# A nanobody on the helical face of a DUF6966 protein

The surface covered by this nanobody (VHH) consisted mainly of two helices and the short turn between them, on a DUF6966 domain-containing protein from Gammaproteobacteria. The helices offered a hydrophobic patch bordered by charged side chains, and the turn offered exposed backbone. All structures and binding outcomes here came from computed models of the complex, and none was measured.

Target sequence: MKNVTLLISEIEKIIELLVSVGETNWVGSFNNFRQKLDSTNAENLETLRSEILRVYGGMGSFSDLVLYEQGQPMIKENQKLDELRTELFRILNDR

Starting nanobody: QVQLQESGGGLVQPGGSLRLSCAASGFTIRSYVMYWVRQAPEKGLEWVSTILENDDSTYYKDSVKGRFTVSRDNAKNTLYLQMNSLKPEDAAQYYCATGGNGLSNLDYRGQGTQVTVSS

Numbering runs sequentially along each chain, without an antibody scheme. Target residues are always labelled as such, and all others belong to the binder.

In the starting model, Y35, W47, T50 and Y59 gathered around target V19, while D55 formed a salt bridge with target R34. CDR3 followed the turn, hydrogen bonding to target V21, G22 and T24. Each candidate was made from and compared with the baseline, meaning the best design up to that point.

## The turn and the patch around target V19

Candidate 1 changed G to L at position 102 and L to I at position 103, and predicted binding got much worse. In the baseline, these CDR3 residues bonded backbone to backbone with target G22 and V21, respectively, and L103 rested against both. The candidate could not be placed reliably on the target. Added bulk and branching may have hindered the loop's close approach to the turn.

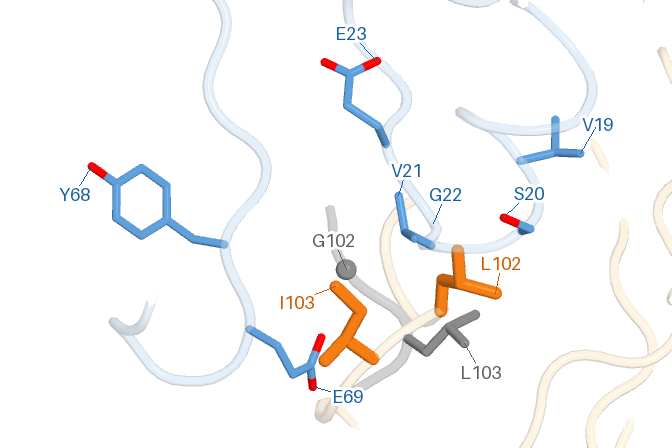
G to L at 102 and L to I at 103, overlaid on the baseline pose near target V21 and G22, with old side chains gray, new ones orange and target residues blue. Dashes in these pictures mark polar contacts in a single prediction; the discussion ignores those that don't recur across predictions.

Following L to V at position 52 and G to S at position 102, candidate 2 was expected to bind far less tightly. L52 in CDR2 had lain against target V27 and N31, and no dependable arrangement emerged after the edits. Valine may have been too short to reach those residues, or even a small serine may have restricted the backbone at 102.

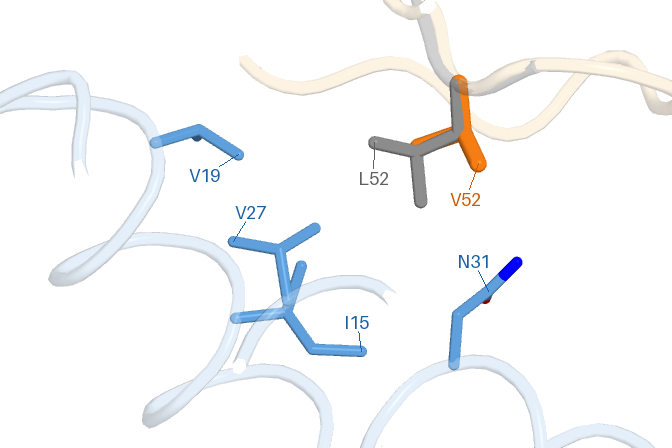
L to V at 52, overlaid on the baseline pose near target I15, V19, V27 and N31.

Introduced into the baseline, Y to R at position 35 and T to F at position 50 produced a large loss in predicted binding for candidate 3. Both original residues had contacted target V19, and Y35 also met target G22. The new complex was too uncertain to read. A charge beside a hydrophobic patch and a ring in a threonine-sized space were both plausible costs.

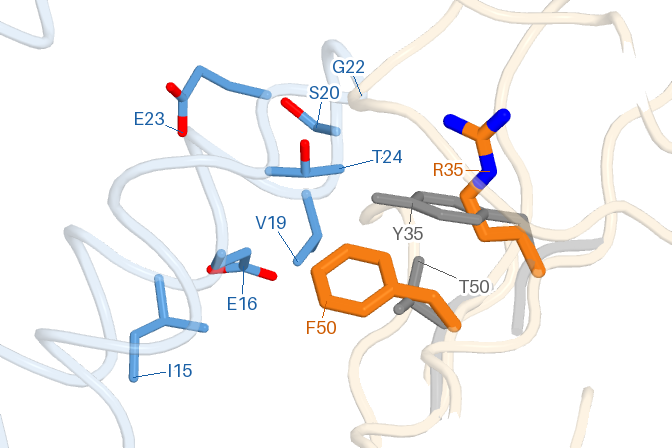
Y to R at 35 and T to F at 50, overlaid on the baseline pose around target V19 and G22.

Against the baseline, Y to T at position 35 and N to F at position 54 were predicted to make candidate 4 a better binder. T35 gave up the tyrosine's contacts with target V19 and G22, and neither residue at 54 held a consistent contact. Elsewhere, L52 reached target I15 and G100 gained a backbone-to-backbone bond with target T24, while hydrogen bonds from N101 to target T24 and from S104 to target E69 disappeared. Removing the ring may have let the loops settle differently, although the edits were not separated. Both were carried forward.

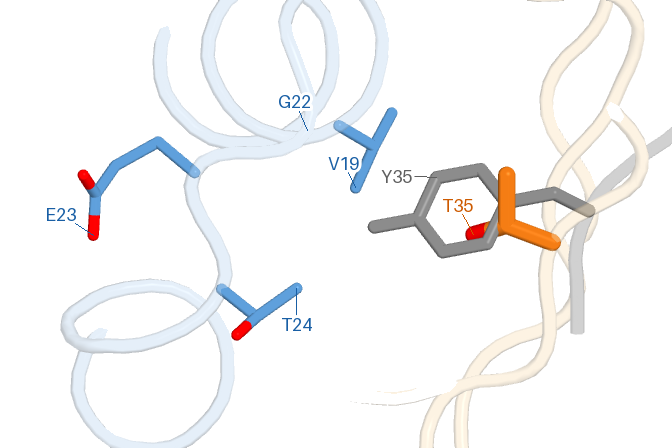
Y to T at 35, beside target V19, G22, E23 and T24.

## CDR2 on the helices and CDR3 along the turn

In candidate 5, N to S at position 101 and G to R at position 102 seemed to diminish modelled affinity. Like the asparagine, S101 only grazed the turn, and R102 kept the backbone bond to target G22. The arginine found no salt bridge, so it may have cost glycine's flexibility for no return.

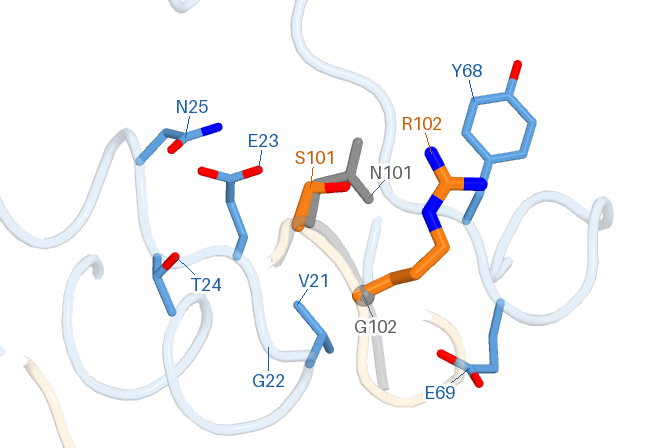
N to S at 101 and G to R at 102, along target V21 through N25.

When it came to L to W at position 52 and N to Y at position 101, predicted binding fell sharply for candidate 6. L52 had sat against target I15 and N31, while N101 had skimmed target G22, E23 and N25. The models did not settle on a bound position, possibly because one or both rings needed more room than the interface allowed.

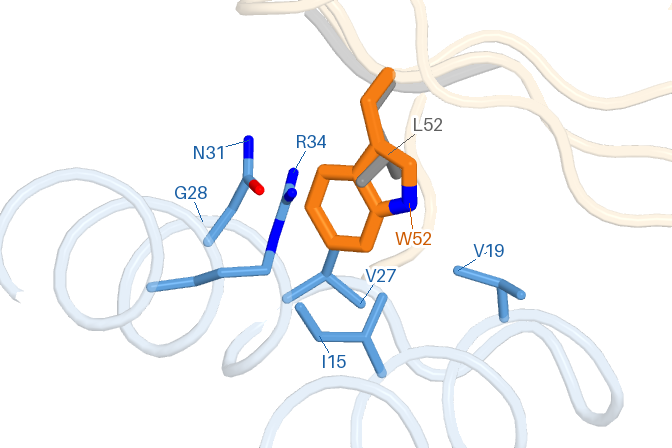
L to W at 52, overlaid on the baseline pose near target I15, V27 and N31.

After T to F at position 50 and F to R at position 54, candidate 7 was expected to bind much more weakly. T50 had contacted target V19, F54 had no regular partner, and the new contacts could not be established. Phenylalanine at 50 had also accompanied the loss in candidate 3, which suggested crowding near target V19, though it was never tried alone.

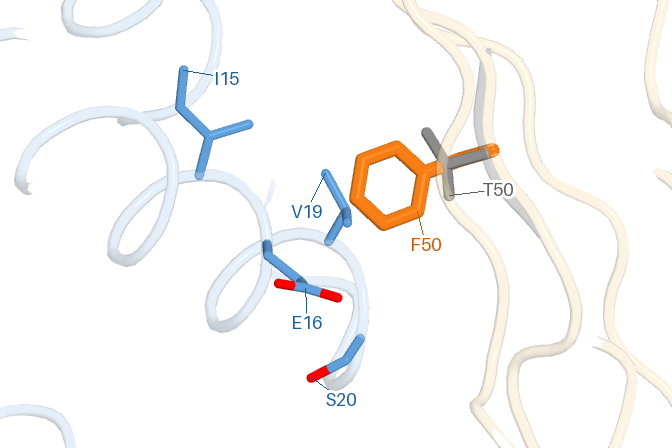
T to F at 50, overlaid on the baseline pose beside target I15, E16, V19 and S20.

In candidate 8, G to Y at position 100 and S to Y at position 104 produced a steep drop in computed binding. The G100 backbone had hydrogen bonded to target T24, and S104 to the backbone of target Q70. No trustworthy complex remained. Glycine lets two backbones approach closely, so a tyrosine at 100 could have pushed CDR3 off the turn.

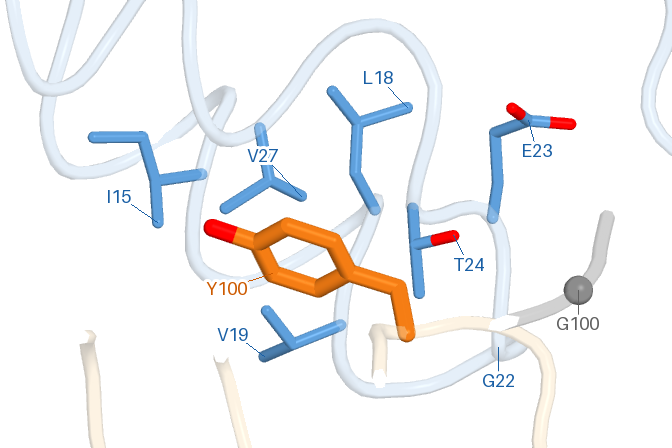
G to Y at 100, overlaid on the baseline pose near target V19, G22, T24 and V27.

## The rim of the interface and CDR1

Compared with the baseline, E to P at position 53 and S to N at position 104 were predicted to leave candidate 9 a stronger binder. E53 had brushed target G28 and N31, and proline brushed only the latter. N104 lost the serine's bond to target Q70 and lay loosely beside target E69 and Q70.

The new contacts arose elsewhere: V33 settled against target T24, and the G100 backbone bonded to target N25. Meanwhile L52 left target I15, and target E16 lost both its salt bridge with K65 and its unfavorable closeness to D62. This suggested a small shift toward the turn, perhaps helped by proline stiffening CDR2, but neither edit could be credited alone. Both entered the baseline.

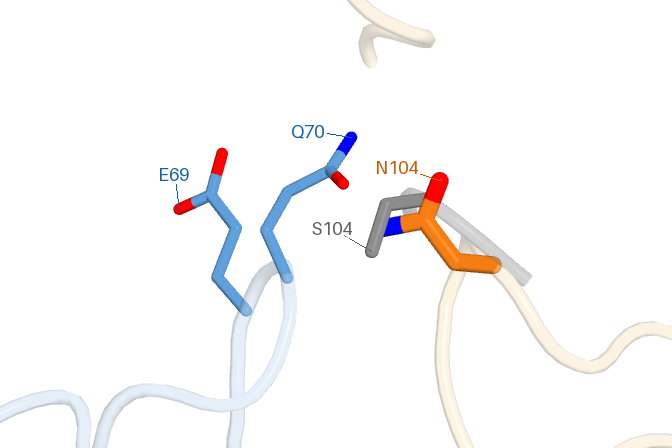
S to N at 104, beside target E69 and Q70.

In candidate 10, I to F at position 29 and R to S at position 30 appeared to enhance predicted affinity. Neither CDR1 position held a lasting contact with the target before or after, so the contacts did not explain the gain. An effect on the loop's own shape was possible. Both edits were kept.

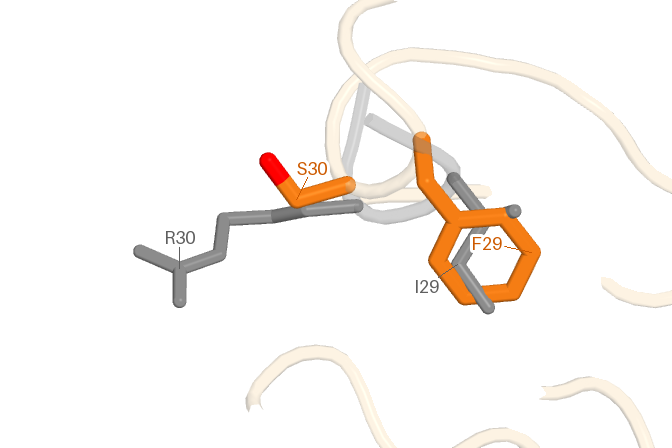
I to F at 29 and R to S at 30, with no target residue near enough to be drawn.

## The CDR3 backbone and the hydrophobic side of CDR2

With G to V at position 102 and L to I at position 103, predicted binding got worse for candidate 11. V102 retained the backbone bond to target G22 and added contact with target T24. I103 still lay against target V21 and G22 but lost its backbone bond to the former. Target N25 also lost its backbone-to-backbone bond with G100 and a hydrogen bond that D107 made in the baseline. New bonds from G100, N101 and N104 to target T24, E23 and Y68, respectively, apparently did not compensate. Adjacent beta-branched residues may have distorted the loop.

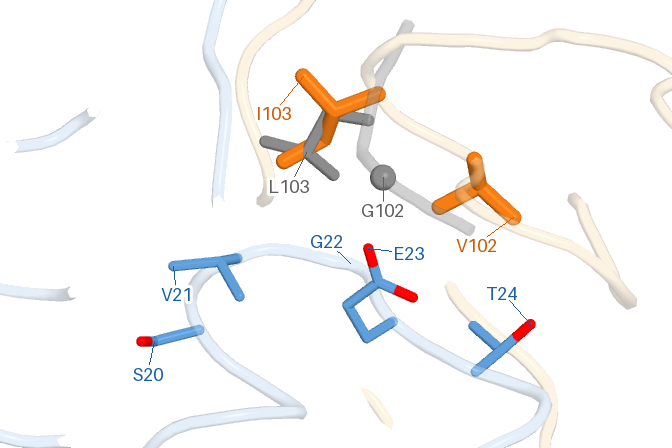
G to V at 102 and L to I at 103, along target S20 through T24.

Following Y to F at position 59 and G to N at position 102, candidate 12 was expected to bind far less tightly. F59 covered target I15, E16 and V19 as tyrosine had, and N102 kept the backbone bond to target G22, so the local contacts offered little explanation. S57 gained a bond to target R34, but G100 and D107 lost bonds to target N25, which pointed tentatively to a poorer CDR3 fit.

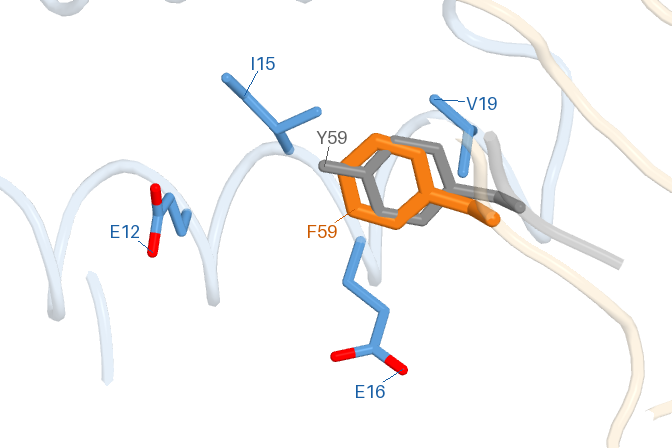
Y to F at 59, beside target E12, I15, E16 and V19.

Introduced into the baseline, L to H at position 52 and N to I at position 101 caused a large predicted loss of binding in candidate 13. L52 had leaned on target N31 and N101 had lightly met the turn, but their replacements could not be located with confidence. A polar ring may have fitted poorly at 52, or a branched hydrophobic residue may have upset CDR3.

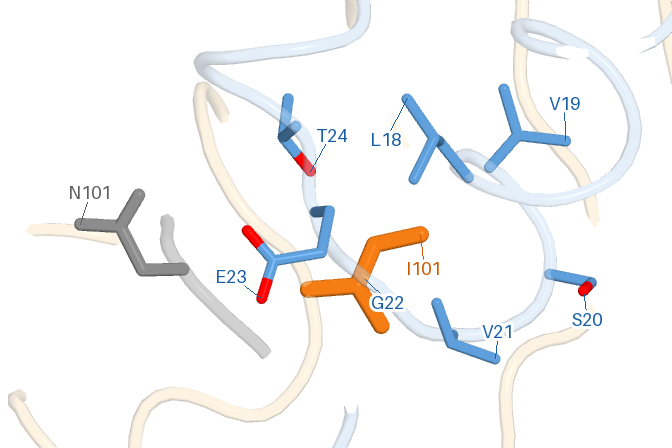
N to I at 101, overlaid on the baseline pose along target L18 through T24.

Against the baseline, G to H at position 99 and N to K at position 101 were predicted to make candidate 14 a much poorer binder. Both positions made only glancing contact before and after, with H99 staying near target T24 but no longer target N25. Farther away, V33 lost target T24 and V27, and F54 lost the contact it had by then made with target Q35. S57 bonded to target R34, and K65 and D62 returned to target E16. The larger side chains may have tilted the nanobody away from useful packing.

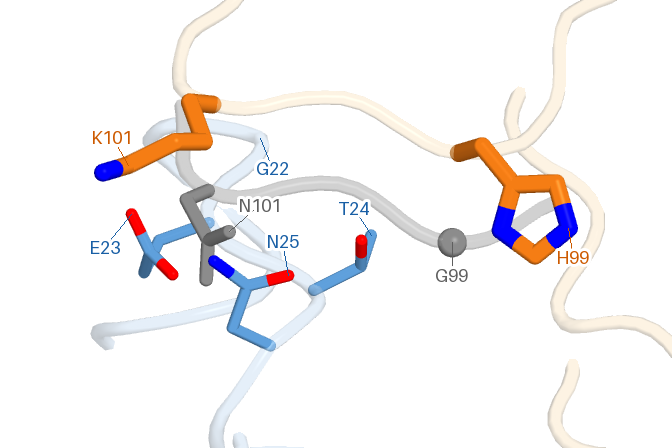
G to H at 99 and N to K at 101, along target G22 through N25.

## CDR2 beside target N31, R34 and Q35

In candidate 15, P to E at position 53 and F to N at position 54 seemed to reduce modelled affinity greatly. These edits restored the starting residues. E53 grazed target G28 and N31, while N54 made only faint contact with target Q35, where the ring had rested. V33 lost target T24 and D107 lost target N25, although S57 and G100 gained bonds to target R34 and T24, respectively. The result supported P53 and F54 as a pair, plausibly for rigidity and contact area.

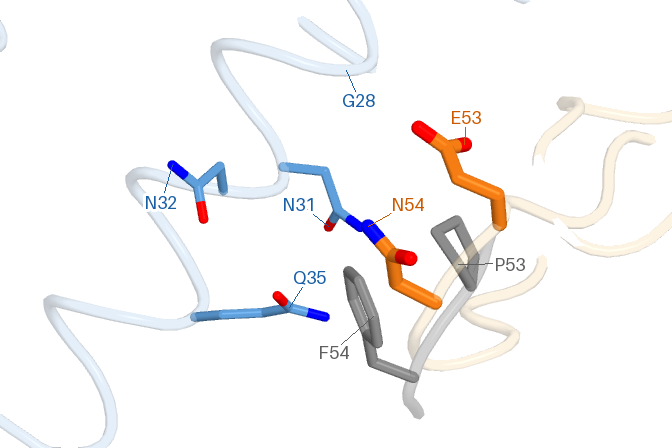
P to E at 53 and F to N at 54, near target G28, N31, N32 and Q35.

As for D to S at position 55 and N to T at position 104, predicted binding became far worse in candidate 16. D55 had formed the salt bridge with target R34, whereas N104 had only skirted target E69 and Q70. The candidate had no convincing bound arrangement. Losing the negative charge was the likelier cause, though the edits were not separated.

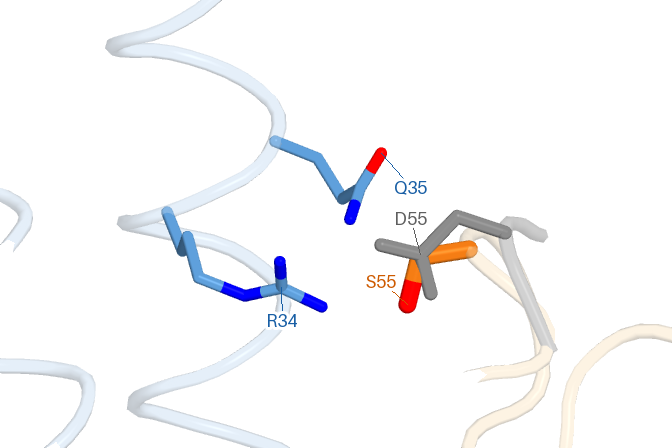
D to S at 55, overlaid on the baseline pose beside target R34 and Q35.

After P to D at position 53 and F to N at position 54, candidate 17 was expected to bind much less tightly. D53 lacked even proline's light contact with target N31, and D107 again lost its bond to target N25. This time N54 did rest against target Q35, so keeping that contact was not enough. As in candidate 15, the proline and phenylalanine may have mattered through the shape they gave CDR2.

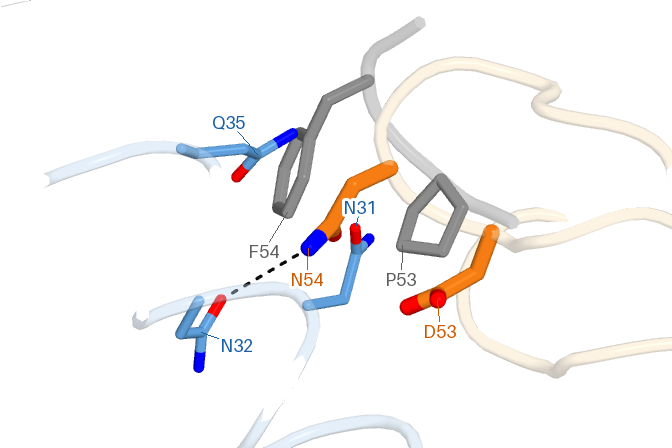
P to D at 53 and F to N at 54, near target N31, N32 and Q35.

## The whole interface

Candidate 10 was the best design overall, with a confidently modelled interface and predicted binding far better than at the start. It carried I to F at 29, R to S at 30, Y to T at 35, E to P at 53, N to F at 54 and S to N at 104.

Its sequence: QVQLQESGGGLVQPGGSLRLSCAASGFTFSSYVMTWVRQAPEKGLEWVSTILPFDDSTYYKDSVKGRFTVSRDNAKNTLYLQMNSLKPEDAAQYYCATGGNGLNNLDYRGQGTQVTVSS

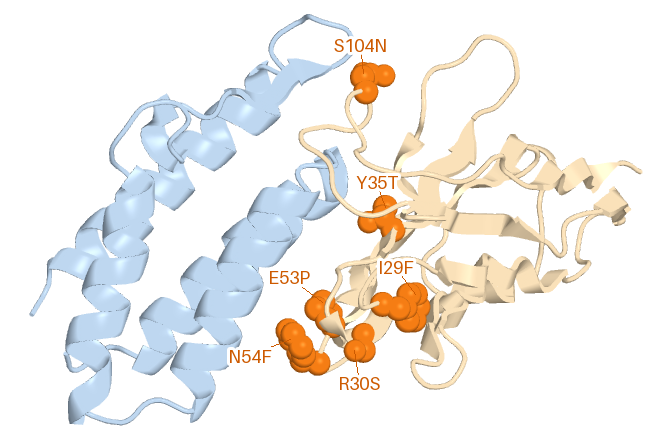
The final complex, with the target pale blue, the binder pale orange and side chains that differ from the start as orange spheres.

The predictions favored a slim, glycine-rich CDR3 that met the turn backbone to backbone: G100 with target T24 and N25, G102 with target G22, and L103 with target V21. D107 added a bond to target N25 that several weaker candidates lacked. On the helices, the favored design surrounded target V19 with aromatic W47 and Y59 and a small T50. It set hydrophobic V33 against target T24 and V27, L52 against target N31 and F54 against target Q35, with proline at 53 and an acidic D55 facing target R34.

Because edits came in pairs, preferences at single positions remained inferences. The predictions argued against replacing the glycines at 99, 100 and 102 or the asparagine at 101, putting rings at 50 or 52, branching the side chain next to the backbone at 103, removing the charge at 55, or giving up P53 and F54 together. They favored keeping the central backbone bonds and the salt bridge to target R34 while adjusting the residues around them.